Scientist: The target is a DUF7683 domain-containing protein from Pleionea mediterranea, possibly just one domain of it.

Its sequence: MIDMEFKVRRYISEFSEETDELIAEYDLGSFELKEFQIEFGEPNSESPMFDCYPIKECNVEFLAKYLEKEPEWDFVHKAYFLEAHAI

The starting antibody Fv: VH: QVQLVESGGGLVKPGGSLRLSCAASGFTFNEYKMTWIRQAPGQGLEWVSYIFPGIRAAYYADSVKGRFTISRDNAKNSLFLQMNSLRVEDTAVYYCARIKGFFELDVWGQGTTVTVSS VL: DIQMTQSPSSLSASVGDRVTITCRASQSISSFLNWYQQKPGKAPKLLIYAASSLQSGVPSRFSGSGSGTDFTLTISSLQPEDFATYYCQQGYDPYTFTFGQGTRLEIK

A model of the two together, with the target as the first chain:
């Protein structure tokens, strides 16, 4: 566990499955750690979820509650990840 | 025991190609971002590329973009680096490493040596 | 790219000494700085993450501090096995990450 408090940017990264390149990023408007831990199956309740989590089609309804701008979801041609980075 | 083992290094002429491999064991490979780091003789550490878990999405250092391709085979717990159009300045020891959190490289392999020389 | 500058480039010290190595980032990286130790002929080893958190299995004589642009690695009582080169590395930039140029520590 990290000893220091810091702010993080929480966002969804969107990649092309054809080119493997980043297409877009979608910032979360809000974040609730316990709800996200449950949704993404994080077993460690002390984890701040700083790792990268693949997003599946079943996560879309949950994520819509936290996004100001929602991707045009295309799980056939694109891949999506929940990410955290320092700010 | 968590372990990474690189292979595939060797001597190659400028303009040539080489493919590096990294075998992972002792952890759930497909849950982690993975990276290649290189170190030229007598020099410091330089990041090369990293790849996302589960798919082929990746980022590259400007110095290798367009020439190198990182990939993974999660069924074989293996990370790869395809190096094309090699240059003398690509001469280095290449390490694979596991990424945690905010780019914490907590597990490293022993390295494999690439020498690009006429 | 965020440039990481270490100081000094090399130093010599005696067993038992307190050693301090510094790392400066070209812009604020908050506390997202990692420290590595590399012994000759071996791969680097993570010592400190998030500026001050000690990696599992690392001796308690190692500590890290700092935030923003200025960071310090301290060895409280130098041991013979601490002869190595030390690198800092920023984990702040989501698309690239950079290492300092290294600090070579020689034991007298």
């Amino acid at each position: 566990m990290i000893d220091m408090e810091f702010k993080v940017r929480r966002y969804i990264s969107e990649f092309s499955e054809e080119t493997d390149e980043l297409i877009a990023e979608y910032d979360l408007g809000s974040f609730e750690l316990k709800e996200f831990q449950i949704e993404f199956g994080e077993p460690n309740s002390e984890s701040p979820m700083f790792d990268c989590y693949p997003i599946k089609e079943c996560n879309v309804e949950f994520l819509a509650k936290y996004l100001e701008k929602e991707p045009e979801w295309d799980f056939v041609h694109k891949a999506y990840f929940l990410e955290a980075h320092a700010i | 025991q968590v372990q990474l083992v690189e292979s595939g290094g060797g001597l190659v002429k400028p303009g040539g190609s080489l493919r590096l491999s990294c075998a992972a064991s002792g952890f759930t490979f497909n849950e982690y971002k993975m990276t290649w780091i290189r170190q030229a003789p007598g020099q410091g550490l330089e990041w090369v590329s990293y790849i996302f878990p589960g798919i082929r999405a990746a980022y590259y250092a400007d110095s290798v973009k367009g020439r190198f391709t990182i990939s993974r085979d999660n069924a074989k717990n293996s990370l790869f680096l395809q190096m094309n159009s090699l240059r003398v300045e690509d001469t280095a020891v290449y390490y694979c490493a596991r990424i945690k959190g905010f780019f914490e490289l907590d597990v490293w392999g022993q390295g494999t040596t690439v020498t690009v020389s006429s | 790219d965020i440039q990481m500058t270490q100081s000094p480039s090399s130093l010599s010290a005696s067993v038992g000494d307190r050693v301090t190595i510094t790392c400066r980032a070209s812009q604020s990286i908050s506390s997202f700085l990692n420290w590595y130790q590399q012994k000759p002929g071996k791969a680097p080893k993570l010592l400190i993450y998030a500026a001050s958190s000690l990696q599992s299995g690392v001796p308690s004589r190692f500590s890290g501090s700092g935030s923003g642009t200025d960071f310090t690695l301290t060895i409280s009582s130098l041991q013979p096995e601490d002869f190595a080169t030390y690198y800092c590395q920023q984990g702040y930039d989501p698309y690239t990450f950079t290492f300092g140029q290294g600090t070579r520590l020689e034991i007298k």

What is the site like?

Colleague: It combines strand residues, including F15, F81 and E83, with loop residues such as F6, D20, F50 and C52. All structures and outcomes here come from computation, with nothing measured. HC and LC mark the antibody's heavy and light chains, each numbered sequentially.

Scientist: What does HC Y59P do, in CDR-H2?

Colleague: Its predicted effect is negative. HC Y59 rests against target F15, while the variant cannot be placed reliably. Proline removes the ring and constrains the backbone, but either explanation is a guess. The starting Fv remains the working design.

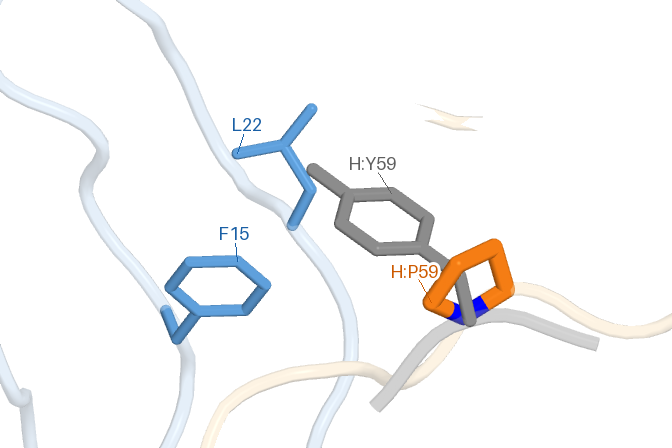
HC Y59P, overlaid on the earlier pose near target F15 and L22, with the old side chain gray, the new orange and target residues blue. Dashes in these pictures mark polar contacts in a single prediction; only those that persist from model to model count as bonds in the text.

Scientist: And HC F52Y, in the same loop?

Colleague: The predicted effect is strongly positive, so it enters the working design. The ring still lies against target F15, C52, F81 and E83, and tyrosine adds a hydrogen bond to E83. Its hydroxyl seems to satisfy the acid without sacrificing packing.

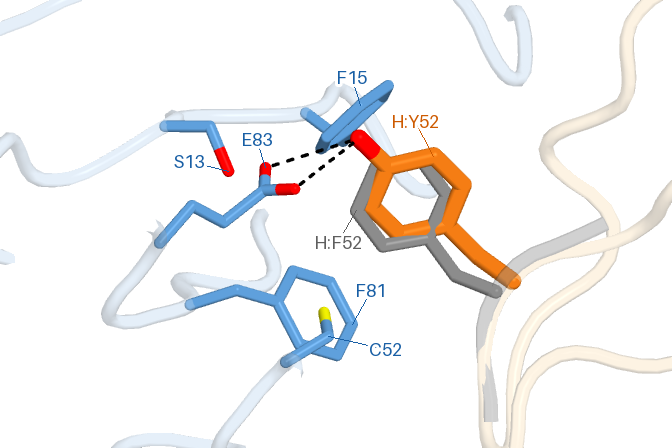
HC F52Y with target S13, F15, C52, F81 and E83.

Scientist: What about its neighbor, with HC P53L?

Colleague: That has a large negative predicted effect. Leucine keeps proline's contacts with target C52 and F81 and also reaches P54, so the contacts don't explain it. Proline may hold the loop in a useful shape, and it stays.

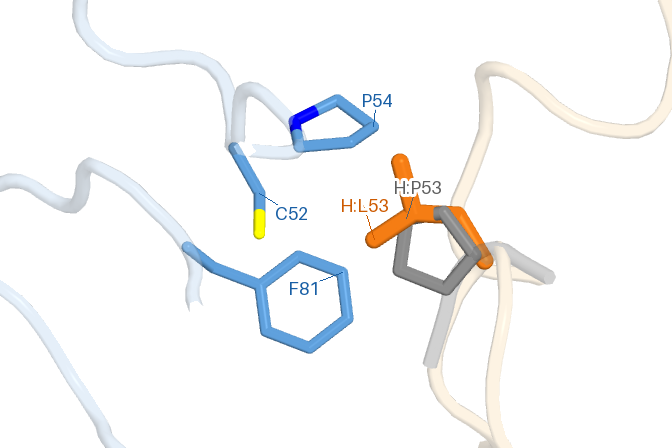
HC P53L with target C52, P54 and F81.

Scientist: How does LC F32Y fare in CDR-L1?

Colleague: The prediction is negative, and phenylalanine stays. Both rings touch target F6 and A86, and tyrosine adds a hydrogen bond to the K7 backbone. That bond may not repay the cost of taking a hydroxyl out of water.

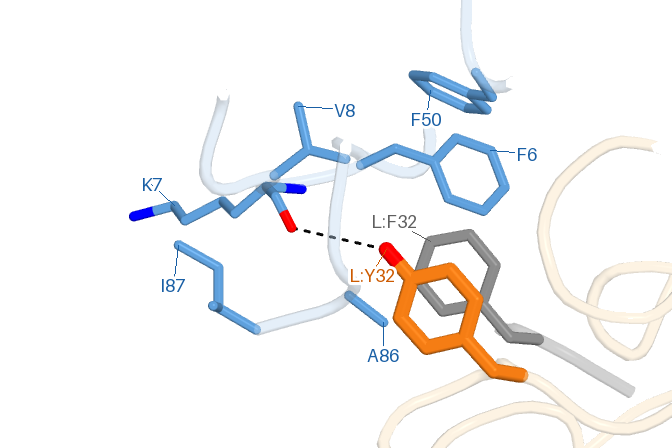
LC F32Y with target F6, K7, V8, F50, A86 and I87.

Scientist: Back in CDR-H2, what comes of HC R56Y?

Colleague: A strongly negative predicted effect rules it out. Arginine forms a salt bridge with target D20 and a hydrogen bond to the E17 backbone. Tyrosine merely leans on D20, though HC F102 gains contact with target A86. A bulky ring making no polar bond probably suits this acidic loop poorly.

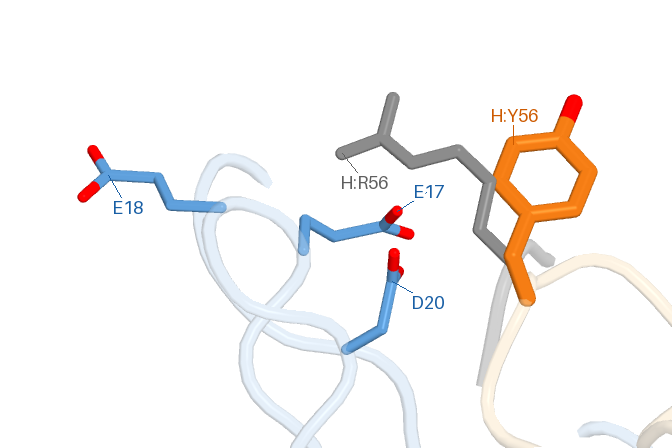
HC R56Y with target E17, E18 and D20.

Scientist: What happens with HC F102M in CDR-H3?

Colleague: This round's predicted effect is positive, and the change is kept. Methionine meets the same target residues, V8, F50, A84 and H85, while LC F32 gains contact with F50. A flexible hydrophobic chain may fit this patch more comfortably than a rigid ring.

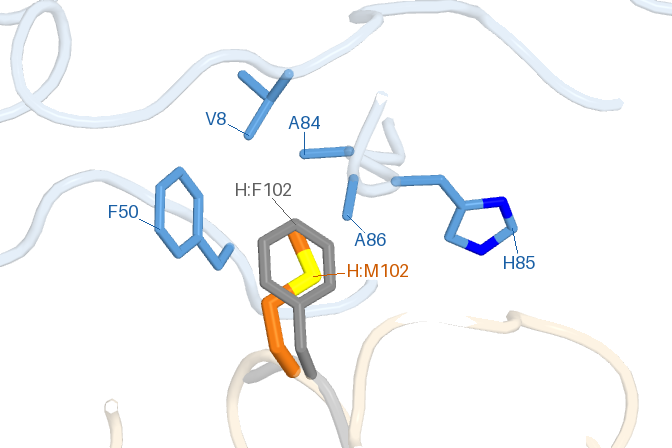
HC F102M with target V8, F50, A84, H85 and A86.

Scientist: And LC S53R in CDR-L2?

Colleague: It is predicted to be neutral. Serine has no consistent contact, whereas arginine touches target I2 and forms a salt bridge with E5. Water may compete for those charges, leaving little net gain. The working design is unchanged.

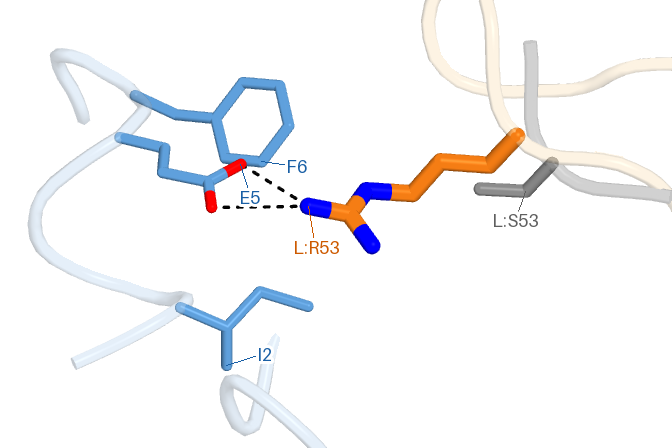
LC S53R with target I2, E5 and F6.

Scientist: Suppose HC R56N comes together with LC A50L/S53R?

Colleague: Together their predicted effect is positive, and all three join the working design. HC N56 trades the salt bridge with target D20 for a hydrogen bond through its own backbone. LC L50 reaches target F6 and F50, where alanine made no lasting contact. LC R53 pairs with target E5, lies against F6 and hydrogen-bonds to the E46 backbone. Nearby, HC A57 gains target D20, and LC F32 swaps target F50 for V8. This round alone cannot divide the credit.

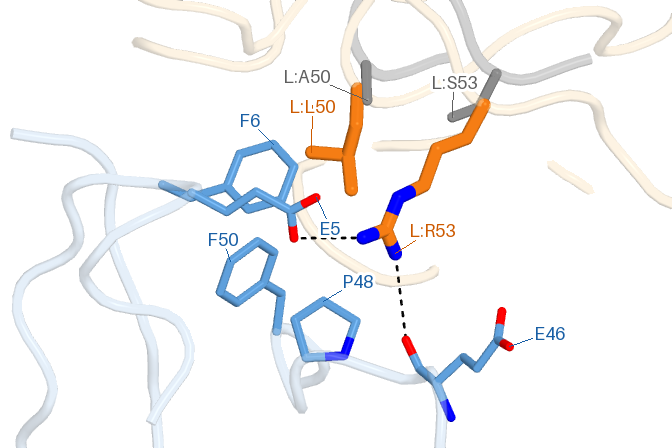
LC A50L/S53R with target E5, F6, E46, P48 and F50.

Scientist: How about HC P53Y?

Colleague: The predicted effect is negative by a wide margin. Tyrosine touches target C52 and P54 and hydrogen-bonds to the C52 backbone, but both it and HC Y52 lose target F81. As with leucine, a larger residue may disturb the loop, so proline remains.

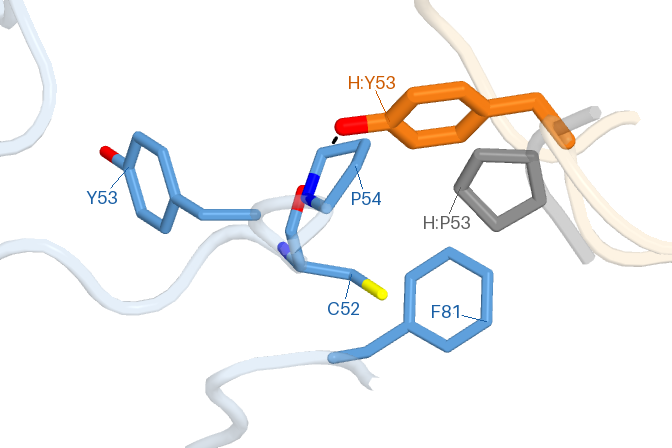
HC P53Y with target C52, Y53, P54 and F81.

Scientist: What does LC Y92F do in CDR-L3?

Colleague: Its predicted effect is negligible, and tyrosine stays. Either ring sits against target A86 and I87, suggesting the hydroxyl contributes little.

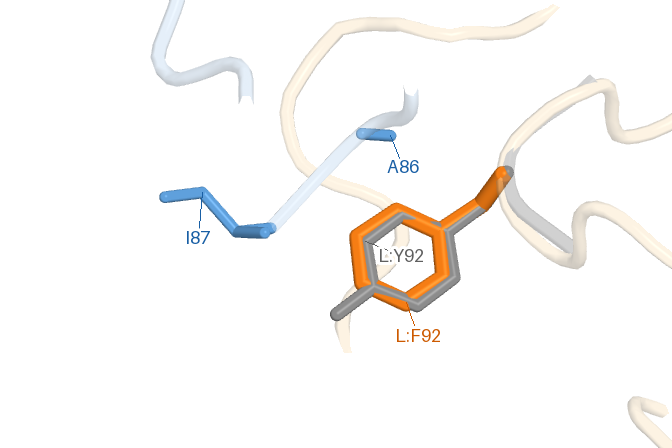
LC Y92F with target A86 and I87.

Scientist: What if HC N56R restores the original residue?

Colleague: The prediction comes out neutral, so asparagine stays. The salt bridge with target D20 returns in place of the backbone hydrogen bond, and HC A57 loses D20. The charge therefore looks optional, and the earlier combined gain probably comes from the LC pair. Since LC S53R alone is neutral, that points to LC A50L, by itself or in partnership with the arginine.

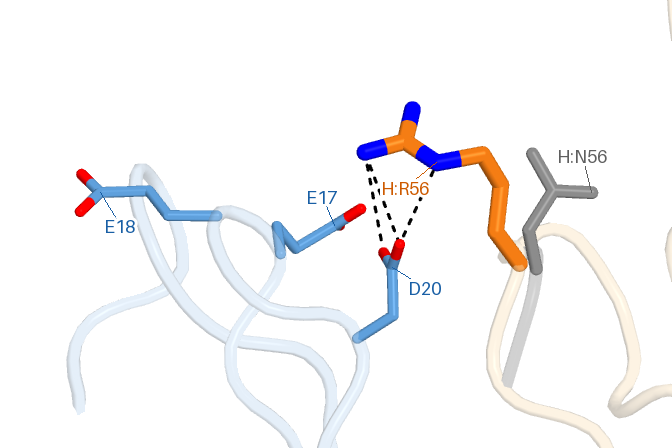
HC N56R with target E17, E18 and D20.

Scientist: And HC Y52R?

Colleague: Here the predicted effect is strongly negative, and tyrosine is retained. Arginine forms salt bridges with target E25 and E83 but gives up the packing on F15, C52 and F81. HC I55 also loses target A79 and F81, and HC N56 loses its bond to D20. Charge pairing apparently cannot replace a ring among these hydrophobic residues.

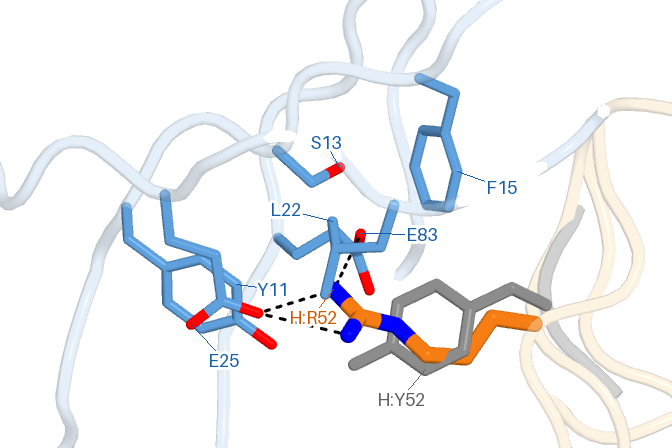
HC Y52R, with the old binder overlaid on the new pose, near target Y11, S13, F15, L22, E25 and E83.

Scientist: What follows from HC E31Y/I55G/N56R?

Colleague: The set has a large negative predicted effect and is dropped. HC position 31, in CDR-H1, only grazes the target around C52 with either residue. HC G55 loses isoleucine's hold on target F15, A79 and F81, and HC R56 touches D20 without a salt bridge. Given that HC N56R alone is neutral, losing isoleucine is a plausible cause, but it isn't isolated.

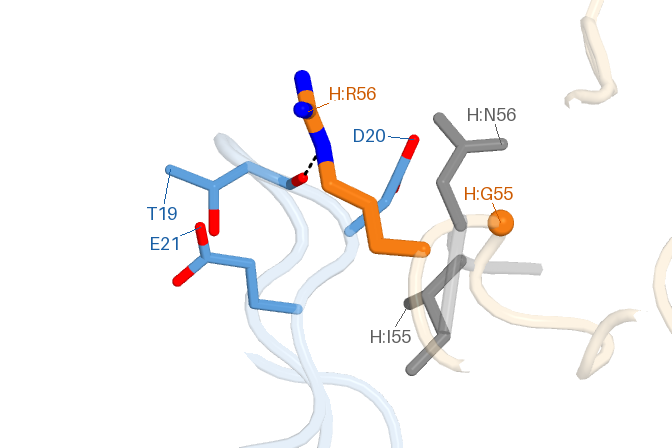
HC I55G/N56R, with the old binder overlaid on the new pose, near target T19, D20 and E21.

Scientist: How does HC K100I fare in CDR-H3?

Colleague: Neutral is the predicted result, leaving lysine in place. Its salt bridge with target D51 gives way to a glancing contact, so that pair seems dispensable.

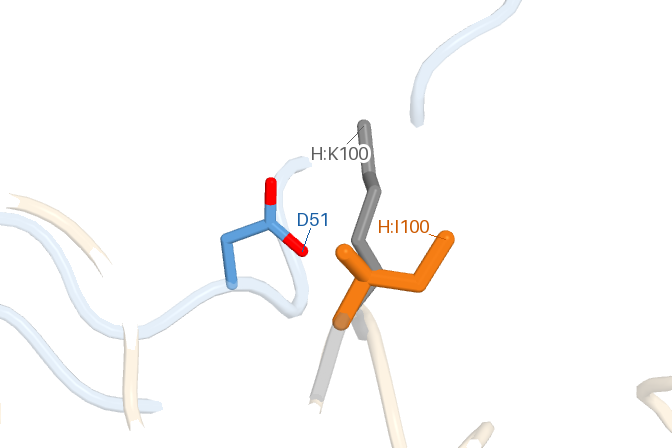
HC K100I with target D51.

Scientist: And HC G101H beside it?

Colleague: The predicted effect is negative, so glycine stays. Both residues hydrogen-bond to target D51 through their backbone, leaving the contacts uninformative. Histidine may crowd the site or strain a turn that glycine makes easily.

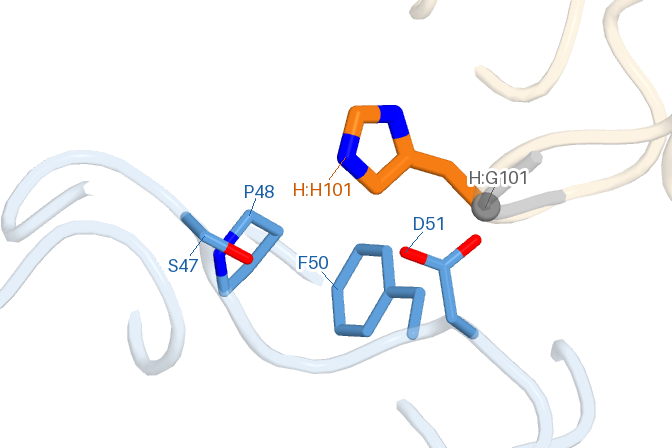
HC G101H with target S47, P48, F50 and D51.

Scientist: What about HC N56K with LC F32E/Y92I?

Colleague: Their combined predicted effect is strongly negative, and none is kept. HC K56 loses the backbone bond and only brushes target D20. LC E32 hydrogen-bonds to target H85 and the A86 backbone but abandons F6 and V8. LC I92 skims target H85 and A86 where tyrosine rested on A86 and I87, and LC P94 loses H85. Removing both rings probably weakens hydrophobic packing, though no single change can be blamed.

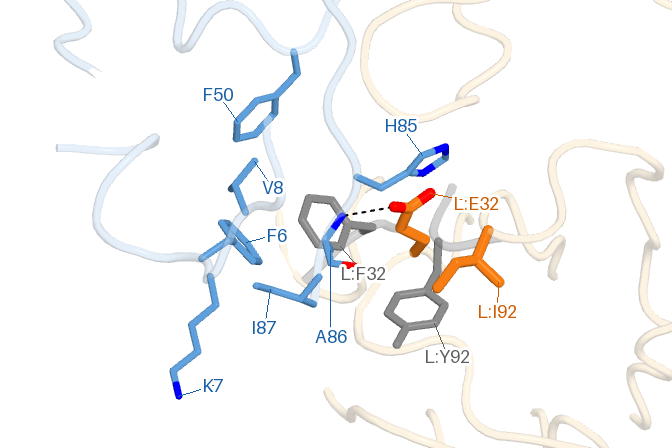
LC F32E/Y92I with target F6, K7, V8, F50, H85, A86 and I87.

Scientist: Which design is best overall?

Colleague: The one carrying HC F52Y/R56N/F102M and LC A50L/S53R. It is predicted to be far better than the start, with a confidently modelled interface.

Its sequences: VH: QVQLVESGGGLVKPGGSLRLSCAASGFTFNEYKMTWIRQAPGQGLEWVSYIYPGINAAYYADSVKGRFTISRDNAKNSLFLQMNSLRVEDTAVYYCARIKGMFELDVWGQGTTVTVSS VL: DIQMTQSPSSLSASVGDRVTITCRASQSISSFLNWYQQKPGKAPKLLIYLASRLQSGVPSRFSGSGSGTDFTLTISSLQPEDFATYYCQQGYDPYTFTFGQGTRLEIK

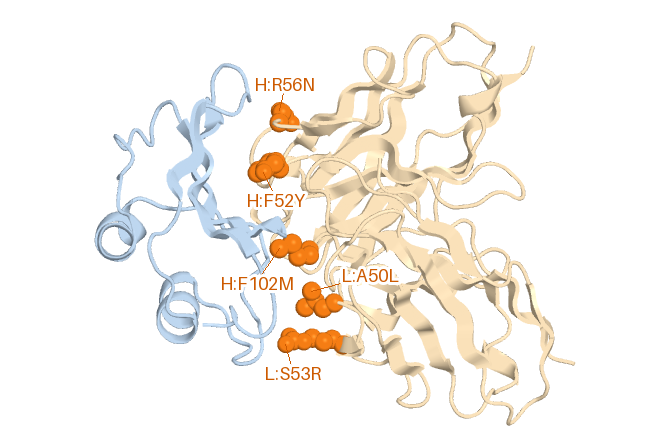
The final complex, with the target pale blue, the binder pale orange and side chains that differ from the start as orange spheres.

Scientist: So what does this target want from a binder?

Colleague: The predictions favor close hydrophobic packing in two areas. Around target F15, C52 and F81, they favor tyrosine at HC 52, bonded to E83, with proline at HC 53 and probably isoleucine at HC 55. HC Y59 is worth keeping, though only proline is compared with it.

Around target F6, V8, F50 and A86, they favor flexible methionine at HC 102, phenylalanine at LC 32, and leucine at LC 50 alongside arginine at LC 53. Either tyrosine or phenylalanine serves at LC 92. Near the target's acids, HC 101 does best as glycine, HC 56 accepts asparagine or arginine, and the charge at HC 100 looks optional.

They disfavor bulk at HC 53 or 101, tyrosine at HC 56 or LC 32, and trading the HC 52 ring for a charge. An extra hydrogen bond or salt bridge is not enough by itself to improve predicted binding.